# Designing a minibinder against an Hpt domain

The target was an Hpt domain-containing protein from a Pseudomonadota bacterium.

Target sequence: MHKGILDAEIVQGLVDLETDGSPGLIAELLALLQDSAPQAFDAIATGIARADAPAVSSAAHSLKSSFANLGATDLSRVCMEIEQGARRGDLGGAAERLGELKAGFPAVEQALRELTLSLAK

Starting binder sequence: MKDLVKEILEIIKETKGKPHNPEDLIEAVAEKAIEKNPGGISVRAVKKIVAIVVEIVFPTDFSEKDDDN

All structures and effects described here are unverified predictions, computed rather than measured.

## The binder's N-terminal loop and first helix

Step 1 tested D3F, and the predicted verdict was an equivalent binder. D3, in the binder's N-terminal loop, had placed its negative charge near that of target E28. Phenylalanine removed the like charge but only grazed the glutamate, suggesting that losing this repulsion was not enough by itself. The starting design remained the incumbent, the best design so far and the parent of the next variant.

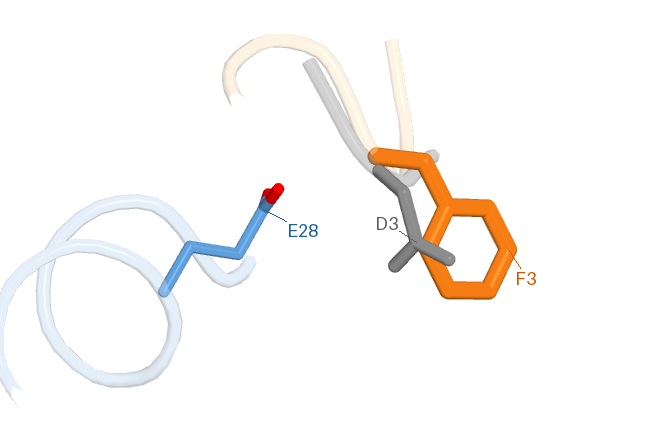
D3F beside target E28, with the old side chain in gray, the new one in orange and the target in blue. Each close-up shows one of several predicted models, with close polar atoms joined by dashes; the discussion ignores those that don't recur across predictions.

In step 2, L9M kept predicted binding steady. Both leucine and methionine reached from the binder's helix 1 to rest against target L32. They are nonpolar and similar in size, so they probably served that leucine equally well. The incumbent kept L9.

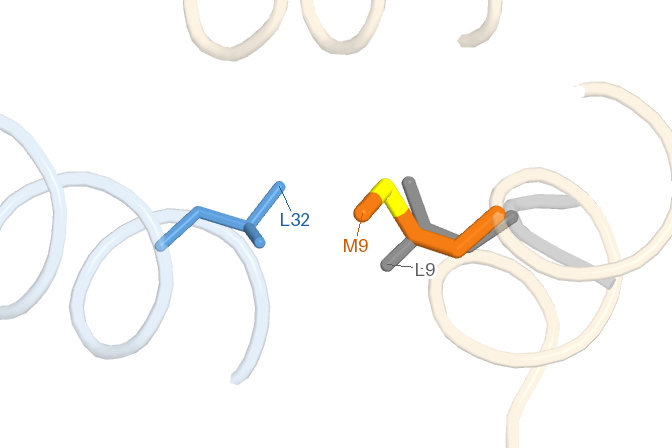
L9M beside target L32.

## Helix 3 and the N-terminal segment

P59V, in step 3, appeared beneficial to binding in the model. P59, in the binder's helix 3, had lain against target S62, which valine only brushed. Elsewhere, binder I41 gained contact with target G21, while binder K6 lost a backbone hydrogen bond to target E28.

The weaker local contact did not explain the gain. Proline restricts the backbone and lacks an amide hydrogen, so replacing it may have let the helix settle differently on the target. The V59 variant became the incumbent.

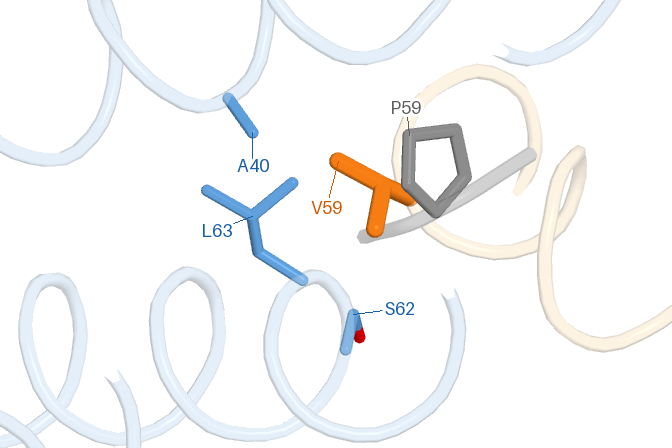
P59V with target A40, S62 and L63, the old binder overlaid on the new pose.

Step 4 combined L9Y and K48A, and the computed verdict was an impaired binder. Tyrosine in helix 1 lost the steady contact that leucine had made with target L32. In helix 3, alanine still touched target L17, as lysine had, but binder I41 lost its contact with target G21. A bulky ring with a polar hydroxyl may have suited L32 poorly, although the effects of the two mutations could not be separated. Both were discarded.

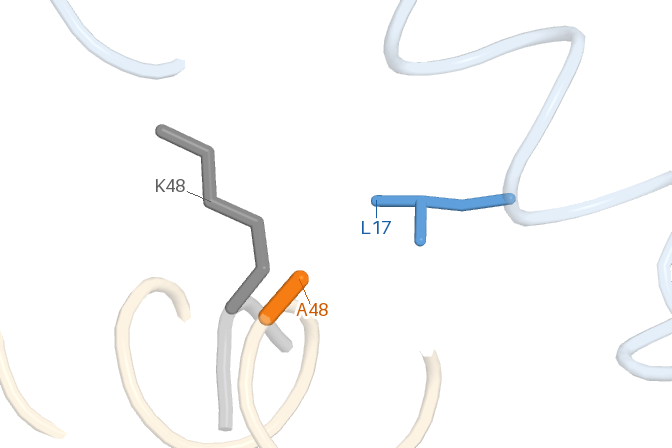
K48A beside target L17.

In step 5, D3T raised predicted binding. Where aspartate had set a like charge beside target E28, threonine both hydrogen-bonded to that residue and nestled against it. Phenylalanine had also removed the charge, without benefit, so the gain probably came from supplying a small, neutral hydrogen-bonding partner. T3 joined V59 in the new incumbent.

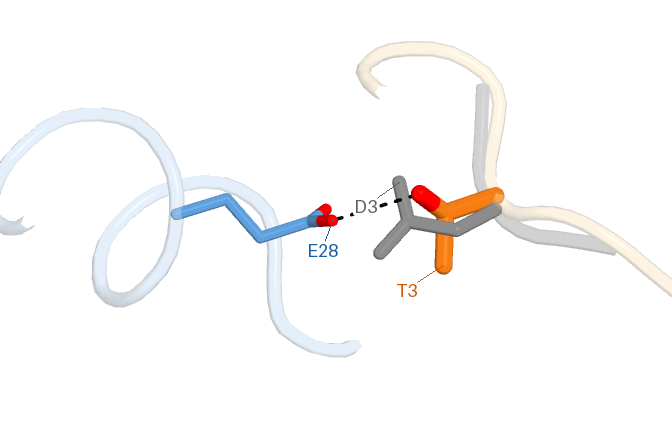
D3T beside target E28.

The pairing of K6Y and V53W in step 6 appeared severely detrimental to predicted binding. K6, in the binder's helix 1, had only skimmed target E28, while V53, in helix 3, had sat against target L32. The variant could not be placed on the target with confidence, so its new contacts could not be read. Tryptophan may have been too large for the space that valine filled, but the tyrosine could also have contributed. The incumbent stood.

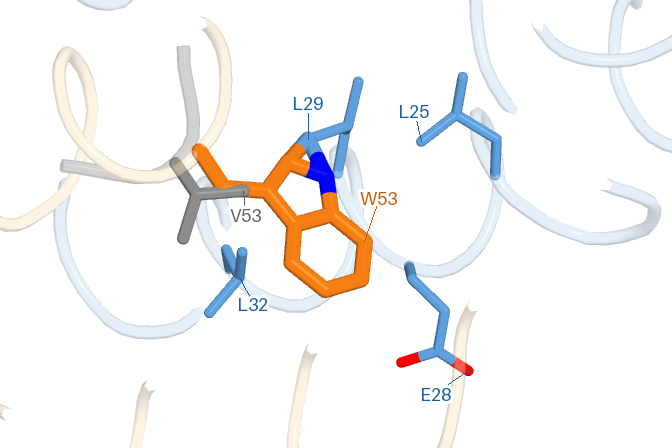
V53W with target L25, E28, L29 and L32.

## The binder's loops and helix edges

Step 7 tested E64G, with an equivalent binder as the modelled verdict. Position 64 lay in the binder's C-terminal tail, where neither glutamate nor glycine made lasting contact with the target. Removing a charge and loosening the backbone there apparently mattered little, and E64 stayed.

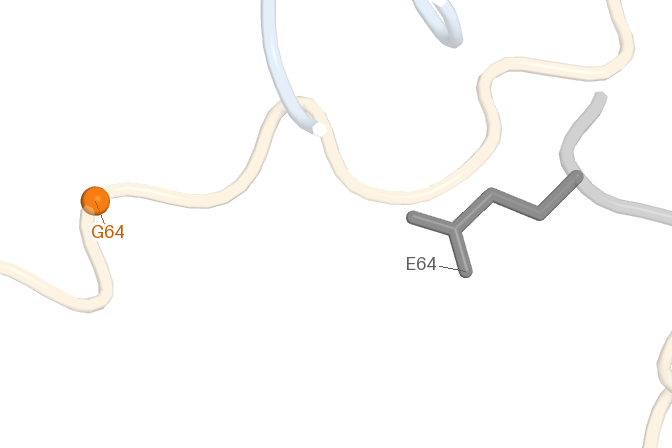
E64G, with the old binder overlaid on the new pose and no target residue near enough to draw.

In step 8, N69F left expected binding level. This was the binder's own C-terminal residue, and it held no steady contact as either asparagine or phenylalanine. An aromatic ring generally helps when it can be buried against a partner, and this one seemed to find none. The mutation was not kept.

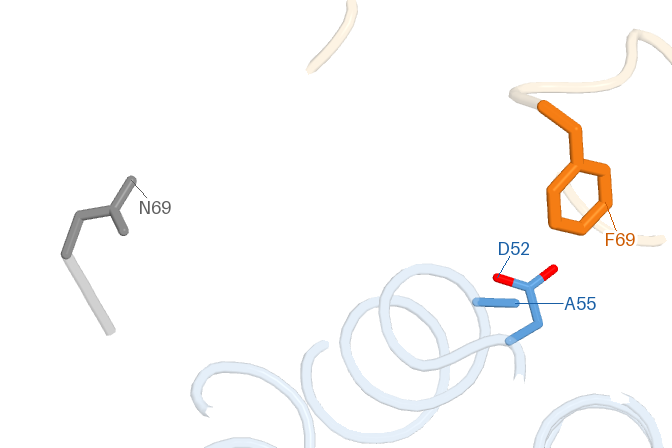
Binder N69F with target D52 and A55, the old binder overlaid on the new pose.

Together, I41T and D67Q in step 9 appeared inconsequential for computed binding. I41, in the binder loop preceding helix 3, had leaned on target G21. The smaller, more polar threonine made only glancing contacts with the target loop of D20, G21 and S22. Position 67, in the binder's tail, had no stable contact before or after. The pair's neutral result suggested that the isoleucine contact was dispensable, but the incumbent retained both original residues.

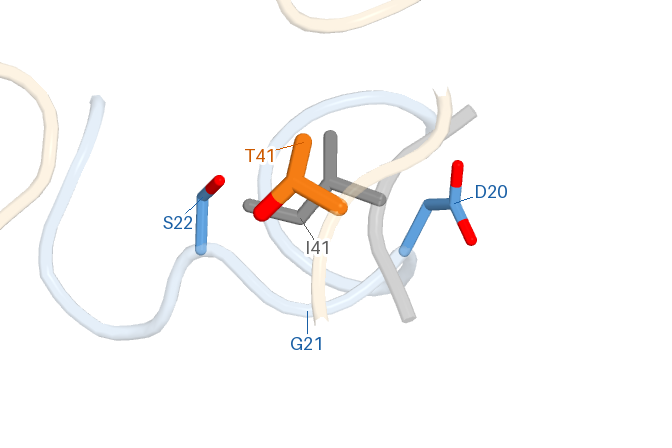
I41T with target D20, G21 and S22.

Step 10 tested L9F, and the predicted verdict was an impaired binder. Phenylalanine in helix 1 still met target L32, as leucine had, so the contacts alone did not account for the decline. Methionine had been tolerated at this position, whereas both variants carrying an aromatic ring had fared worse, the tyrosine one alongside K48A. The site therefore seemed to prefer a flexible, nonaromatic side chain to a broad, rigid ring. L9 was retained.

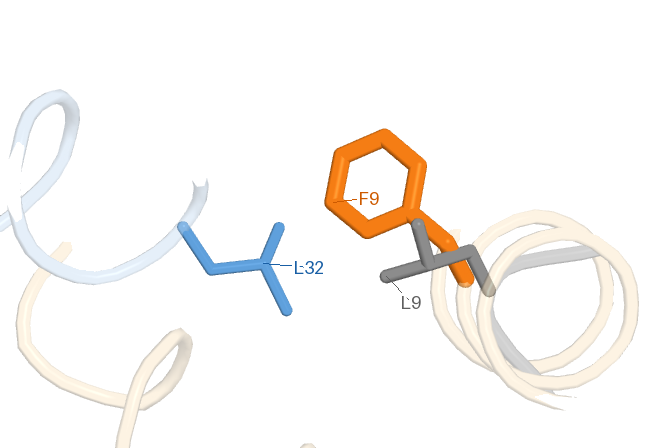
L9F beside target L32.

In step 11, E64N held predicted binding steady. Asparagine, like glutamate and glycine before it, formed no persistent contact from this part of the binder's tail. Charged, neutral and minimal side chains had now behaved alike, as would be expected of a position facing solvent. The incumbent was unchanged.

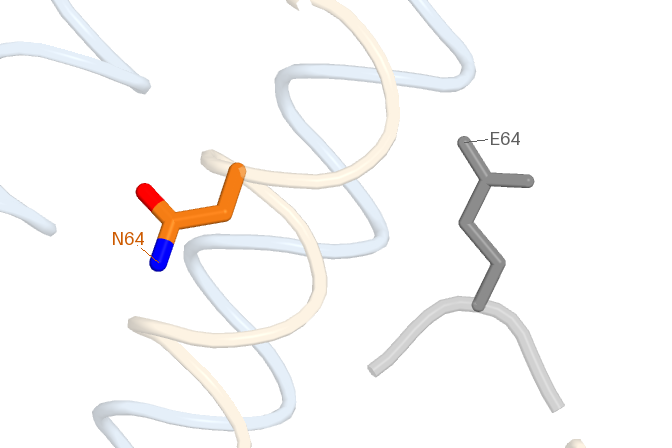
E64N, with the old binder overlaid on the new pose and no target residue within drawing range.

S63V, in step 12, appeared inconsequential for binding in the model. S63, at the end of the binder's helix 3, had just brushed target S58, and valine made no steady contact at all. So faint an interaction probably contributed little, and serine stayed.

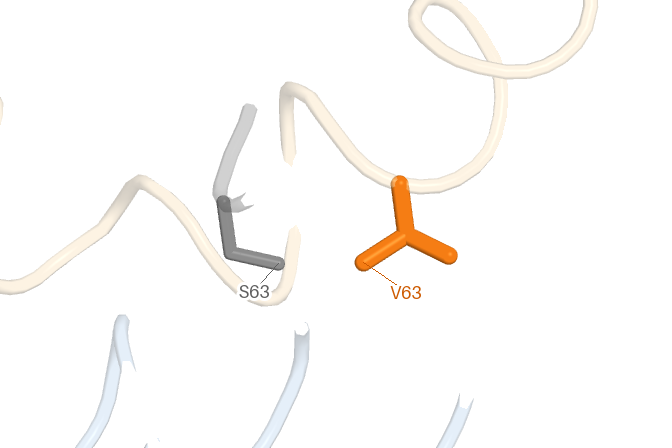
S63V, with the old binder overlaid on the new pose and no target residue close enough to show.

## Along helix 3 and around target E28

Step 13 combined A45S and E55Q, both in helix 3, and the computed verdict was an improved binder. A45 had only grazed target L17, whereas serine formed a hydrogen bond to target D20. Nearby, binder S42 gained a backbone hydrogen bond to the same aspartate. Q55 preserved what E55 had done: contact with target S65, a backbone hydrogen bond to target S66 and a hydrogen bond to target N69.

The new bonds to D20 offered the most visible explanation, since a hydroxyl pairs well with a carboxylate. However, removing the charge at binder position 55 might also have helped, and neither mutation was tested alone. Both entered the new incumbent.

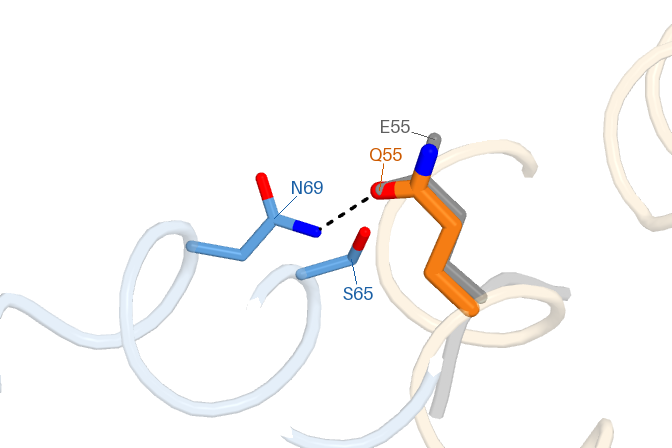
E55Q with target S65 and N69.

In step 14, S63P kept modelled binding about the same. In this incumbent, S63 had no lasting contact with the target, and proline made none either. Proline often disrupts a helix, but at the end of helix 3 there was presumably little to disturb. As with valine, the mutation was not carried forward.

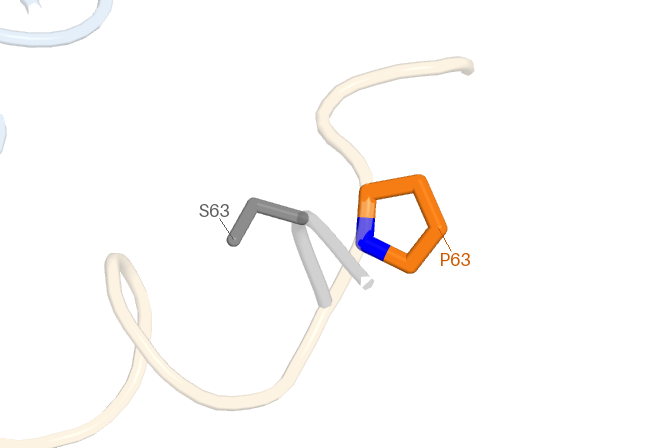
S63P, with the old binder overlaid on the new pose and no target residue near enough to appear.

K6E, in step 15, appeared inconsequential for predicted binding. Lysine in the binder's helix 1 had made only marginal contact with target E28, and glutamate put a like charge close to it. That reversal might have been expected to hurt, but long side chains at the rim of an interface can often turn toward water, which screens their charge. The incumbent kept K6.

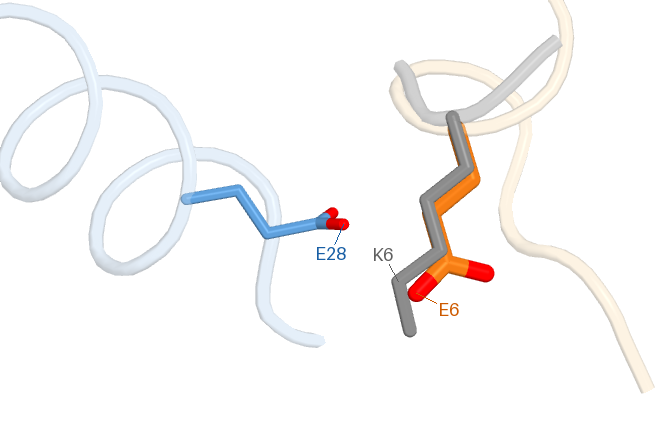
K6E beside target E28.

Step 16 paired V53Q with I56L, and the predicted verdict was a greatly impaired binder. Both positions lay in helix 3, facing the target's cluster of leucines. V53 had contacted target L32, and glutamine reached L29 as well. L56 kept the contacts of I56 with target L29, L32, S66 and L70, along with its backbone hydrogen bond to S36, and added L33. Elsewhere, binder V5 gained target L25 and binder V59 gained target S36, while binder I41 lost target G21.

Broader contact thus did not mean a better fit. Glutamine may have buried a polar amide among leucines that could not hydrogen-bond to it, and leucine's different branching may have fitted less well than isoleucine's. Both variants that enlarged V53 had fared much worse, but each carried a second mutation, so the cause remained uncertain. V53 and I56 were retained.

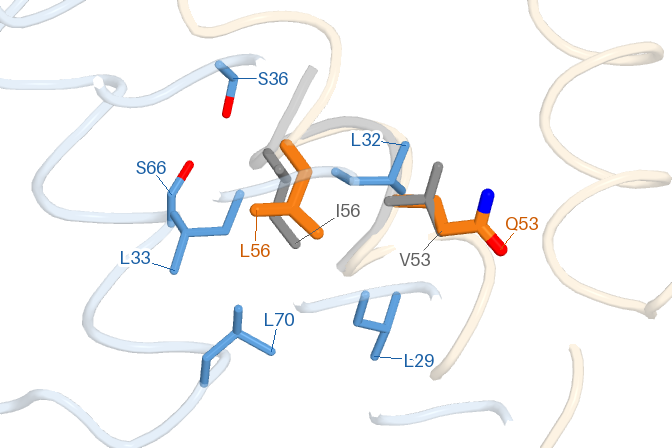
I56L and V53Q with target L29, L32, L33, S36, S66 and L70.

In step 17, T3I sharply lowered predicted binding. Threonine had lain against target E28 and hydrogen-bonded to it, while isoleucine, similarly branched but lacking a hydroxyl, held no steady contact. Binder V5 picked up a backbone hydrogen bond to E28, but binder S42 lost its backbone bond to target D20.

The result supported a role for the threonine hydroxyl. Its size was harder to explain, because aspartate and phenylalanine had also lacked this bond in earlier designs. The changes elsewhere suggested that a wider shift in the pose contributed. T3 stayed.

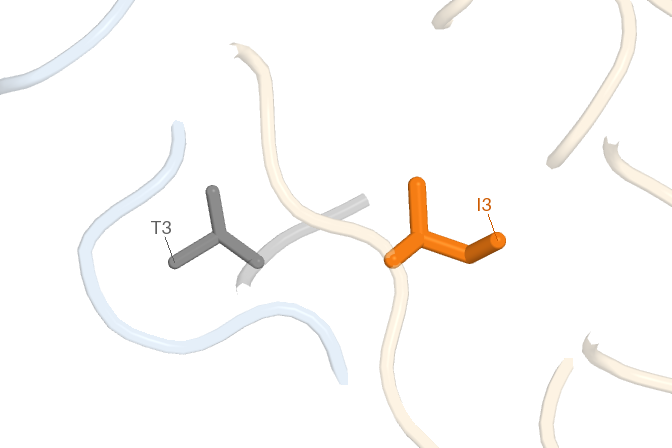
T3I, with the old binder overlaid on the new pose and no target residue close enough to draw.

## The assembled interface

The best design overall was the incumbent from step 13, carrying D3T, A45S, E55Q and P59V. It was predicted to bind far better than the starting design, and its interface was modelled with confidence.

Final binder sequence: MKTLVKEILEIIKETKGKPHNPEDLIEAVAEKAIEKNPGGISVRSVKKIVAIVVQIVFVTDFSEKDDDN

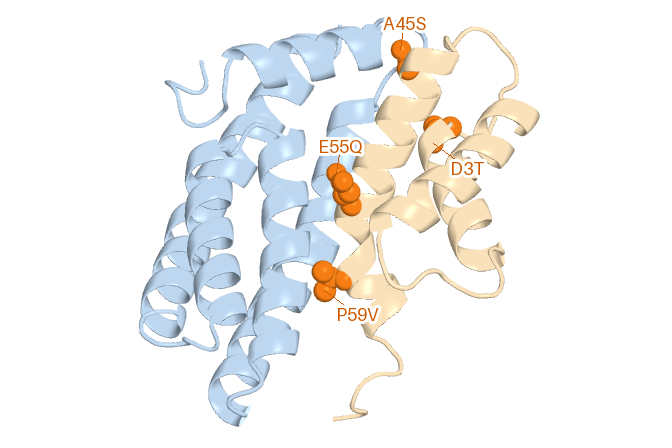
The whole final complex, with the target in pale blue, the binder in pale orange and the side chains that differ from the start as orange spheres.

## What the predictions favored on this target

The predictions favored a nonpolar core of moderately sized side chains, supplied mainly by helix 3. Binder I49 covered target L17 and L25, with the hydrocarbon part of binder K48 presumably providing its contact with L17. Binder I52 met target L29 and N69, and binder I56 spanned target L29, L32, S66 and L70. Binder L9, V53 and V57 converged on target L32, and methionine was an acceptable substitute at position 9.

Around that core, the model favored neutral hydrogen-bonding groups: binder T3 for target E28, binder S42 and S45 for target D20, and binder Q55 for target S65, S66 and N69. S45 and Q55 were supported only as a pair. Valine was preferred to proline at binder position 59, where it finally rested against target A40 and S62, with neighboring binder T60 meeting target S36 and Q39.

The predictions argued against aromatic rings at binder position 9, against giving up the hydroxyl at position 3 and, less certainly, against large or polar replacements for V53 or reshaping I56. Mutations at binder positions 63, 64, 67 and 69, which had little or no contact with the target, offered no predicted gain.